The target is tropomodulin from Strongyloidea, a group of nematodes, and the sequence used here may be just one domain of the protein. The binder is a 113-residue nanobody (VHH).

Target sequence: MNENRIISWEEAERILMDTSSAPVKSSLPEQVRPTEPDNDTDVDQCIQKLLDNDPHLKEINLNNMKRTPIPQIRRLLEAMAYNEHCERLSLANMGLYDNDIAVLLTVIEMNTALRKLNLETNYLSGDFFAKLFRAALV

Starting nanobody: QVQLVESGGGLVQPGRSLRLSCAASGYTFSGSITAWYRQAPGKQRELVASIFFSGLTNYADSVKGRFTISRDNGKNTVYLQMNSLKPEDTAVYYCNVNRKGYWGQGTQVTVSS

Here is the predicted structure of the unmutated complex.
Amino acid sequence: MNENRIISWEEAERILMDTSSAPVKSSLPEQVRPTEPDNDTDVDQCIQKLLDNDPHLKEINLNNMKRTPIPQIRRLLEAMAYNEHCERLSLANMGLYDNDIAVLLTVIEMNTALRKLNLETNYLSGDFFAKLFRAALV
Amino acid sequence: QVQLVESGGGLVQPGRSLRLSCAASGYTFSGSITAWYRQAPGKQRELVASIFFSGLTNYADSVKGRFTISRDNGKNTVYLQMNSLKPEDTAVYYCNVNRKGYWGQGTQVTVSS
């Protein structure tokens, strides 16, 4: 058993998407989070492309977009449910609590394309991650 | 224990309408993502319409403007209103919950002169 919890956000993301490992707690990366450049991803465009099953949309990055309305984030997550192409979704540092993205638990159970999910630096509980990991194993 | 029962299929002339229903027992639609699929003989099953938690809906291009999916949480039932039916809409229609979850047995829709 490791005595230290030194885990990078990339490592947590990989572990979360790997169905063979134990649950990962929400308090992962406690160190200074890297500051990314301005992120102005067009969320509505992403939603439409996901619904249209656009084979070219492989990655969606919403990191640091704290002003994104929660209902819009939920719609993006719902749009992932039947999508067959998007492999990476990043939602780091968006000020998210468990209830804000509870729909993700059902979506992860349904989605067959997503391989990497970054939820670093949010306010998600260990209980949420345990539920999410169980949903990914279905 | 969970059962989905489709109904409302039949034989109709081109241009007519049908309304399919999917009733659930042992399961509640209000907390799920529900879809209608169809499968014509010799073809792969295809997604026709979906309705999400928020009430957001999506449709296959071939049915946009003609079909409407809806949910009545009070009756625990999901509907597919199919207007302006065409011979190419002939298929077995299936109700599905959460994609990998539960499926109904299907209801036949035949559109023919």

The site is mostly helical surface, including the target's Leu51, Arg75, Glu78, Ala79, Ala81, Val103, Thr106, Glu109 and Met110, with Tyr82 in an adjoining loop. Residues are numbered sequentially along each chain, not by an antibody scheme. Every structure and every verdict on binding comes from computation, and nothing has been measured. Each mutant is made from, and compared with, the best design so far, which I'll call the reference.

## Mutant 1: L56F

In the starting nanobody, CDR2's Leu56 rests against the target's Leu51. Swapping it for phenylalanine makes predicted binding weaker, so leucine stays.

The ring still meets Leu51 and also reaches the target's Arg75, but across the interface the binder's Arg99 loses contact with the target's Met110. A rigid, bulky ring here may shift how the whole nanobody sits.

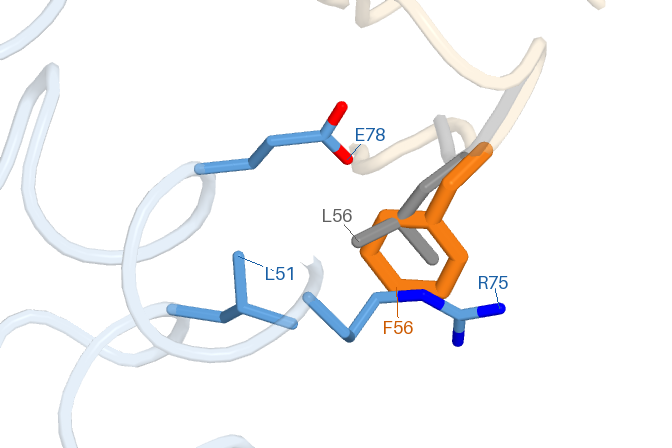
L56F beside the target's Leu51, Arg75 and Glu78, with the old side chain in gray, the new one in orange and target residues in blue. Here and below, any dashes link polar atoms that lie close in one sampled model; the description keeps to bonds found in a majority of the models.

## Mutant 2: R99L

Arg99 of CDR3 lies along the target's Tyr82 and Met110 and forms a salt bridge with its Glu84. With leucine in its place, predicted binding is far weaker, and the swap is dropped.

The mutant has no reliable docked structure to inspect. Arginine offers a long hydrocarbon stem for packing and a charged, hydrogen-bonding tip. Leucine has neither that reach nor that tip, which probably explains the loss.

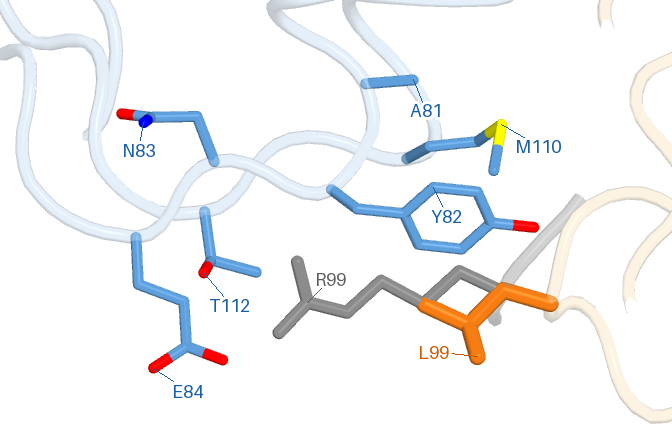
R99L with the surrounding target residues, including Tyr82, Glu84 and Met110.

## Mutant 3: N98M

The neighboring CDR3 residue, Asn98, touches the target's Met110. Methionine here gives much weaker predicted binding, and the reference keeps asparagine.

Again the complex cannot be modelled with confidence. Two methionines might seem a natural hydrophobic pair, but the longer side chain may not fit, or asparagine may help hold CDR3 in shape.

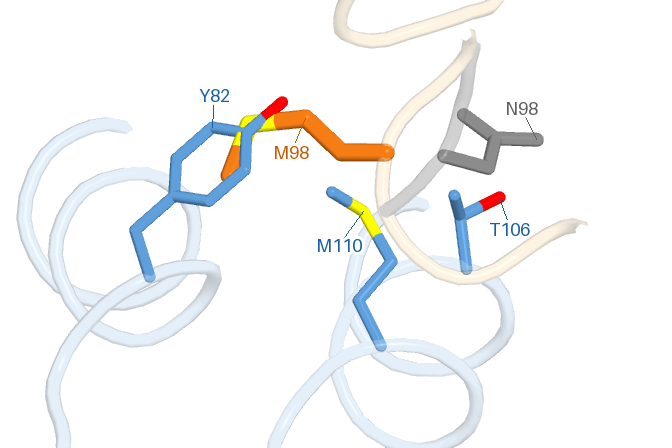
N98M laid onto the reference pose, near the target's Tyr82, Thr106 and Met110.

## Mutant 4: A35H

Ala35, at the end of CDR1, only grazes the target's Tyr82. Predicted binding becomes far weaker when it is swapped for histidine, so this mutant is set aside.

No dependable pose emerges. My guess is crowding: a residue with little contact does not necessarily have room around it, and an imidazole ring could take space that Tyr82 needs.

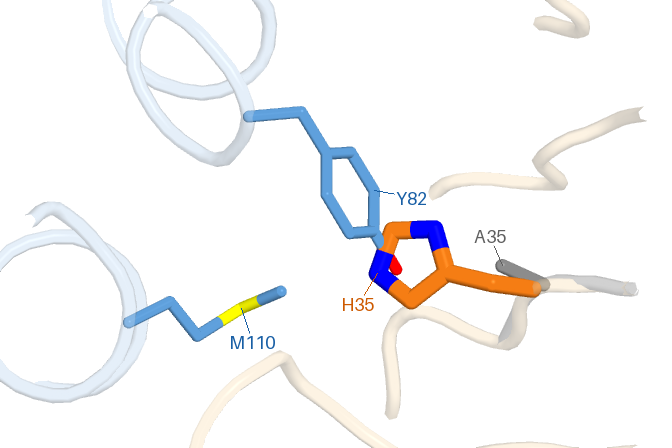
A35H overlaid on the reference pose, with the target's Tyr82 and Met110.

## Mutant 5: F52I

Phe52 in CDR2 nestles among the target's Leu51, Glu78 and Tyr82. The isoleucine mutant is predicted to bind much more weakly and is not kept.

Its position on the target is too uncertain to read contacts from. Isoleucine is hydrophobic too, so shape is the likely issue, since a short, branched side chain cannot cover the same ground as a flat ring.

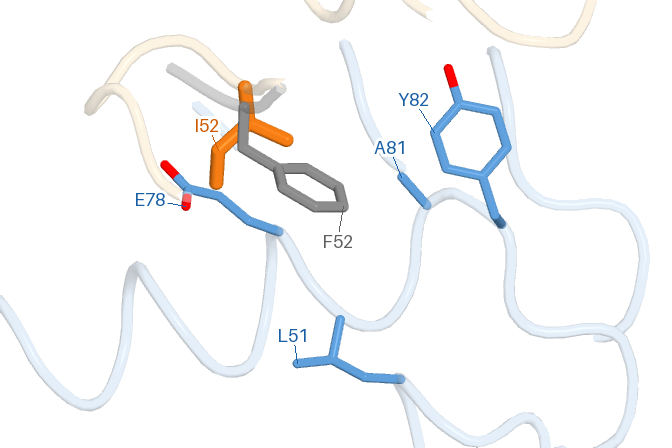
F52I placed on the reference pose, among the target's Leu51, Glu78, Ala81 and Tyr82.

## Mutant 6: T34Y

CDR1's Thr34 has only a glancing contact with the target's Tyr82. Tyrosine leaves predicted binding essentially unchanged, and the reference stays as it is.

The new ring hardly reaches the target either, which probably explains the tolerance. Elsewhere, the binder's Arg99 gains a hydrogen bond to the backbone of the target's Ala81, and the binder's Lys100 forms a salt bridge with the target's Glu109. Neither brings a net benefit.

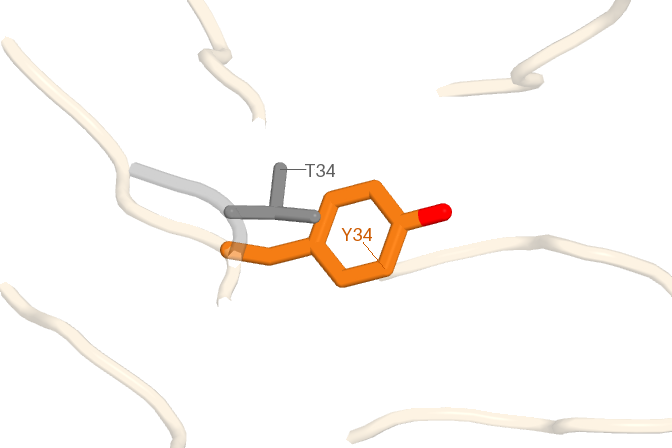
T34Y, with no target residue close enough to be drawn.

## Mutant 7: S50T

Ser50 of CDR2 sits against the target's Tyr82, and threonine adds a methyl group to it. Predicted binding is stronger, and S50T becomes the reference.

Thr50 meets the same tyrosine, plausibly more snugly. The binder's Phe53 also gains a backbone hydrogen bond to the target's Glu78, while the binder's Asn98 slips away from the target's Met110. This looks like a small adjustment that seats CDR2 better.

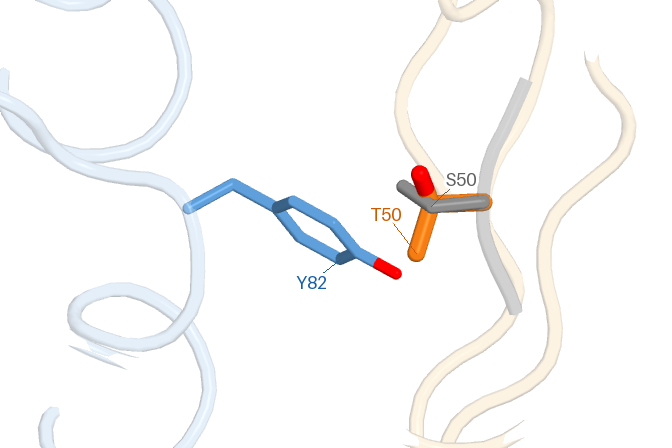
S50T next to the target's Tyr82.

## Mutant 8: I33A

In the reference, CDR1's Ile33 leans on the target's Met110. Trimming it to alanine results in far weaker predicted binding, so isoleucine is retained.

Ala33 still touches Met110, but the interface rearranges. The binder's Leu47 leaves the target's Tyr82, Leu56 leaves the target's Leu51, and Phe53 loses its backbone hydrogen bond to the target's Glu78. New contacts, such as the binder's Ala35 against Tyr82, do not compensate. Isoleucine's bulk seems to prop the nanobody at a favorable angle.

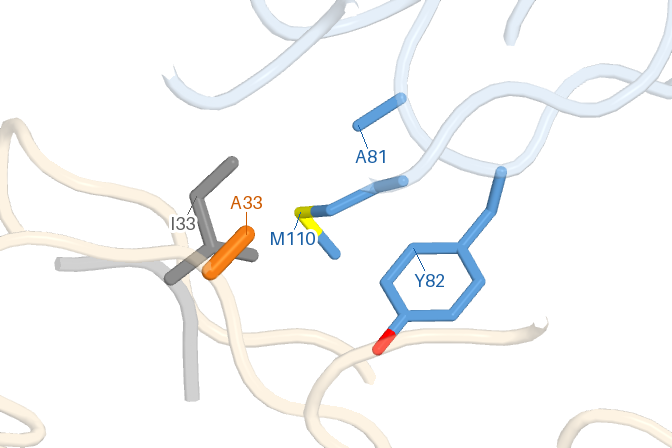
I33A with the target's Ala81, Tyr82 and Met110.

## Mutant 9: S54Y

Ser54 in CDR2 hydrogen-bonds to the target's Glu78 through both its backbone and its hydroxyl. With tyrosine, predicted binding is weaker, and the swap goes no further.

Tyr54 keeps the backbone bond, lies against the target's Arg74, Glu78 and Val103, and hydrogen-bonds to Arg74. CDR3 picks up contacts as well. What disappears is the side-chain bond to Glu78, which suggests that a small, well-placed hydroxyl is worth more here than extra surface.

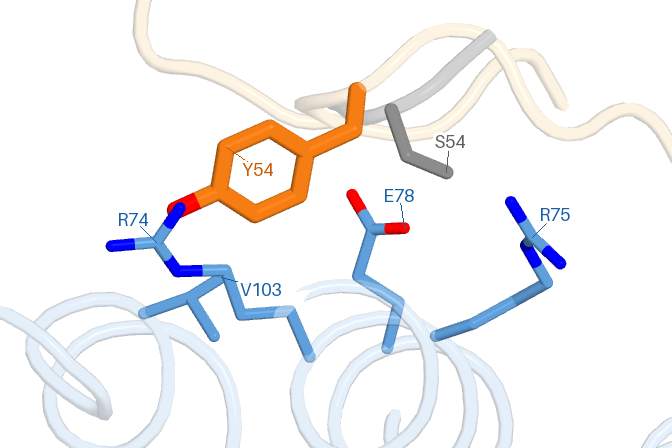
S54Y near the target's Arg74, Arg75, Glu78 and Val103.

## Mutant 10: F52R

This swap replaces the binder's Phe52, which contacts the target's Leu51, Glu78 and Tyr82, with arginine. Predicted binding comes out much weaker, and the reference is unchanged.

There is no trustworthy model of the complex. Arginine could in principle pair with Glu78, but it would also put a charge beside Leu51 and Tyr82. As with isoleucine, losing the aromatic ring is the probable cost.

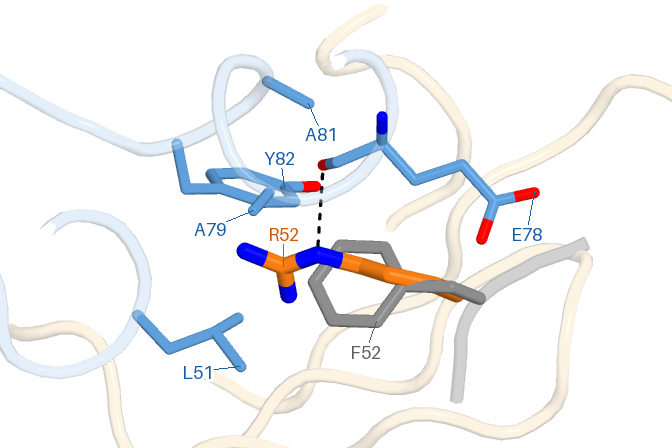
F52R with the target's Leu51, Glu78, Ala79, Ala81 and Tyr82.

## Mutant 11: I33D/N58F

The binder's Ile33 contacts the target's Met110, while Asn58 in CDR2 touches the target's Leu51 and hydrogen-bonds to its backbone. Swapping both yields far weaker predicted binding, and neither swap is carried forward.

Asp33 ends up near the target's Glu78, negative charge against negative charge. Phe58 touches the target's Leu51 and Tyr82 but cannot make asparagine's hydrogen bond. The binder's Phe52 also loses Leu51, and its Phe53 loses Glu78. Either swap could be responsible, though I33A already shows that position 33 is sensitive.

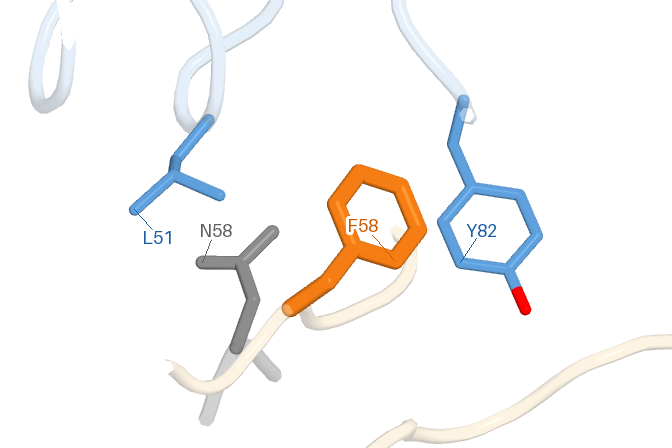
The N58F swap beside the target's Leu51 and Tyr82.

## Mutant 12: F53H/R99Y

The binder's Phe53 rests on the target's Glu78 and bonds to it through the backbone. Arg99 lies against the target's Tyr82 and Met110 and hydrogen-bonds to the Met110 backbone. The double mutant's predicted binding is much weaker, so both originals remain.

His53 keeps only the backbone bond. Tyr99 touches Met110 but loses both Tyr82 and the hydrogen bond. Given R99L, I suspect the missing arginine, but the two swaps cannot be separated here.

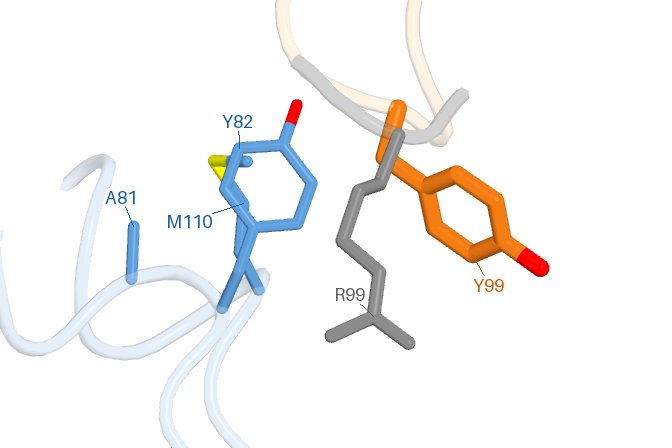
The R99Y swap with the target's Ala81, Tyr82 and Met110.

## Mutant 13: F52Y

Here the binder's Phe52 gains a hydroxyl on the ring that sits among the target's Leu51, Glu78 and Tyr82. The result is stronger predicted binding, and the reference now carries S50T/F52Y.

Tyr52 has the same partners and no evident new hydrogen bond, so the contacts do not explain the gain. Of the replacements tried here, only tyrosine preserves the aromatic ring, which supports the idea that the ring matters.

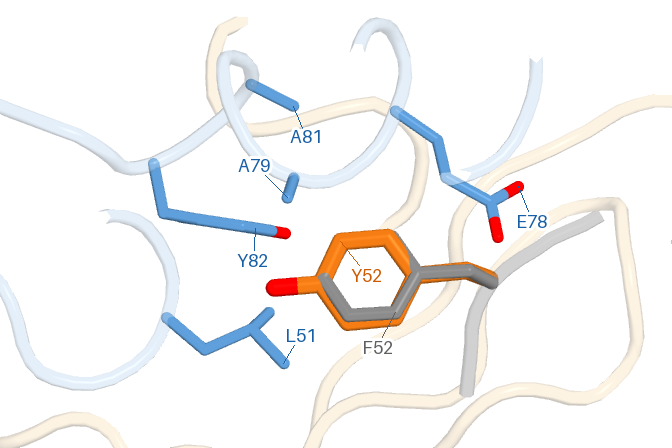
F52Y among the target's Leu51, Glu78, Ala79, Ala81 and Tyr82.

## Mutant 14: T50G

The binder's Thr50 presses against the target's Tyr82, and glycine removes that side chain altogether. Predicted binding is far weaker, so threonine stays.

Gly50 scarcely reaches Tyr82. The binder's Asn58 and Arg99 also lose their hydrogen bonds to the backbone of the target's Leu51 and Ala81, respectively. Threonine beats both serine and glycine, consistent with a small space beside Tyr82 that needs filling, although glycine may also loosen the strand.

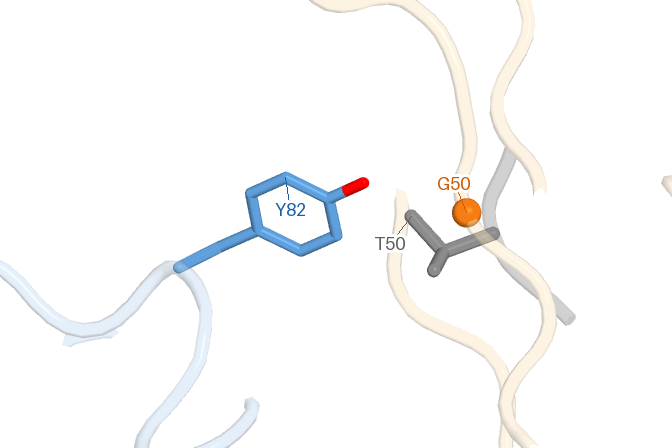
T50G beside the target's Tyr82.

## Mutant 15: F53L/L56M

In CDR2, Phe53 covers the target's Glu78, Val103 and Thr106, and Leu56 touches the target's Leu51. Together the swaps make predicted binding stronger, and both join the reference.

Leu53 keeps the backbone bond to Glu78 and the contact with Val103, giving up the rest. Met56 holds on to Leu51 and extends to the target's Arg75 and Ala79, while the binder's Lys100 gains a salt bridge with the target's Glu109. Flexible methionine may follow the helix surface better than phenylalanine does in L56F, but neither swap is tested alone, so the credit is shared.

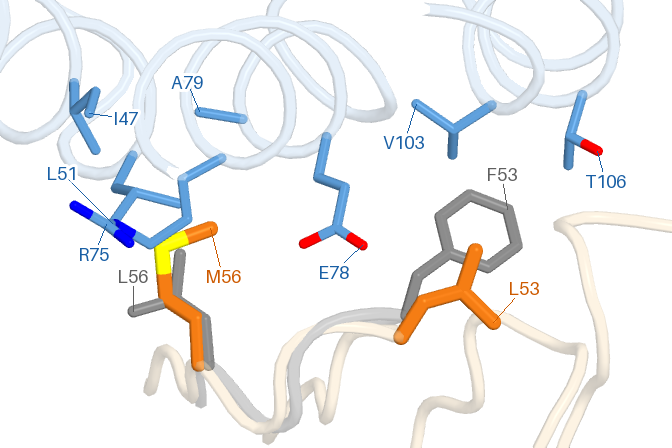
F53L/L56M with nearby target residues, including Leu51, Arg75, Glu78, Ala79 and Val103.

## Mutant 16: L53Y/S54Y

The binder's Leu53 touches the target's Val103, and Ser54 offers its hydroxyl to the target's Glu78. Both also bond to Glu78 through their backbones. With tyrosine at both positions, predicted binding is weaker, and the reference stands.

Tyr53 reproduces leucine's contacts. Tyr54 spreads over the target's Arg74, Glu78 and Val103, but again lacks the side-chain bond to Glu78. That echoes S54Y alone, though a cost from L53Y cannot be excluded.

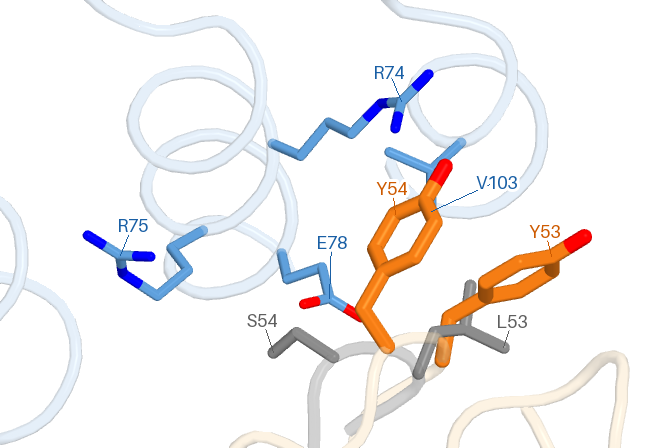
L53Y/S54Y near the target's Arg74, Arg75, Glu78 and Val103.

## What the target wants

The best design overall is S50T/F52Y/F53L/L56M. Its predicted binding is far stronger than the starting nanobody's, and its interface is modelled with confidence.

Final nanobody: QVQLVESGGGLVQPGRSLRLSCAASGYTFSGSITAWYRQAPGKQRELVATIYLSGMTNYADSVKGRFTISRDNGKNTVYLQMNSLKPEDTAVYYCNVNRKGYWGQGTQVTVSS

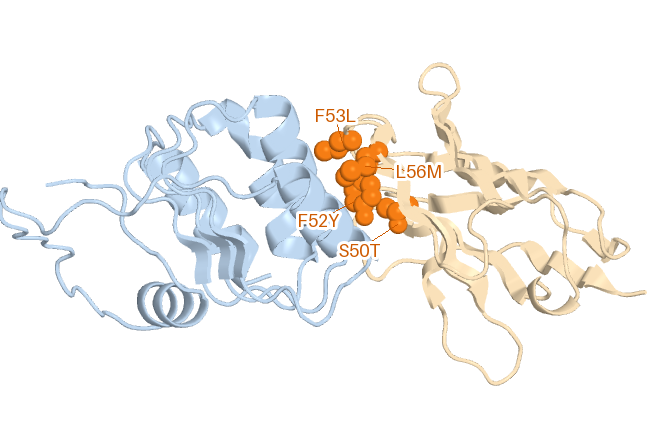
The final complex, with the target in pale blue, the nanobody in pale orange and the side chains that differ from the start as orange spheres.

The predictions favor a close fit around the target's Tyr82, supplied by the binder's framework Leu47, a threonine at 50 and an aromatic ring at 52, preferably tyrosine. For the target's Glu78, they favor backbone hydrogen bonds from binder positions 53 and 54, plus serine's hydroxyl at 54. Leucine at 53 and methionine at 56 do well as a pair, covering the target's Val103 and the patch from Leu51 to Ala79. The binder's Asn58 adds a bond to the Leu51 backbone.

Around the target's Met110, the predictions favor keeping the binder's hydrophobic Ile33, compact Asn98 and long Arg99, which hydrogen-bonds to the backbone of the target's Ala81 and Met110. The binder's Lys100 pairs with the target's Glu109, though that bridge also appears in a mutant with no predicted gain.

On the binder, the predictions argue against shrinking positions 33 or 50, removing the ring at 52 or replacing Arg99. They also disfavor histidine at 35, tyrosine at 54, phenylalanine at 56, methionine at 98 and probably an acid near the target's Glu78. Modest swaps in CDR2 that preserve the hydrogen bonds to the target fare best.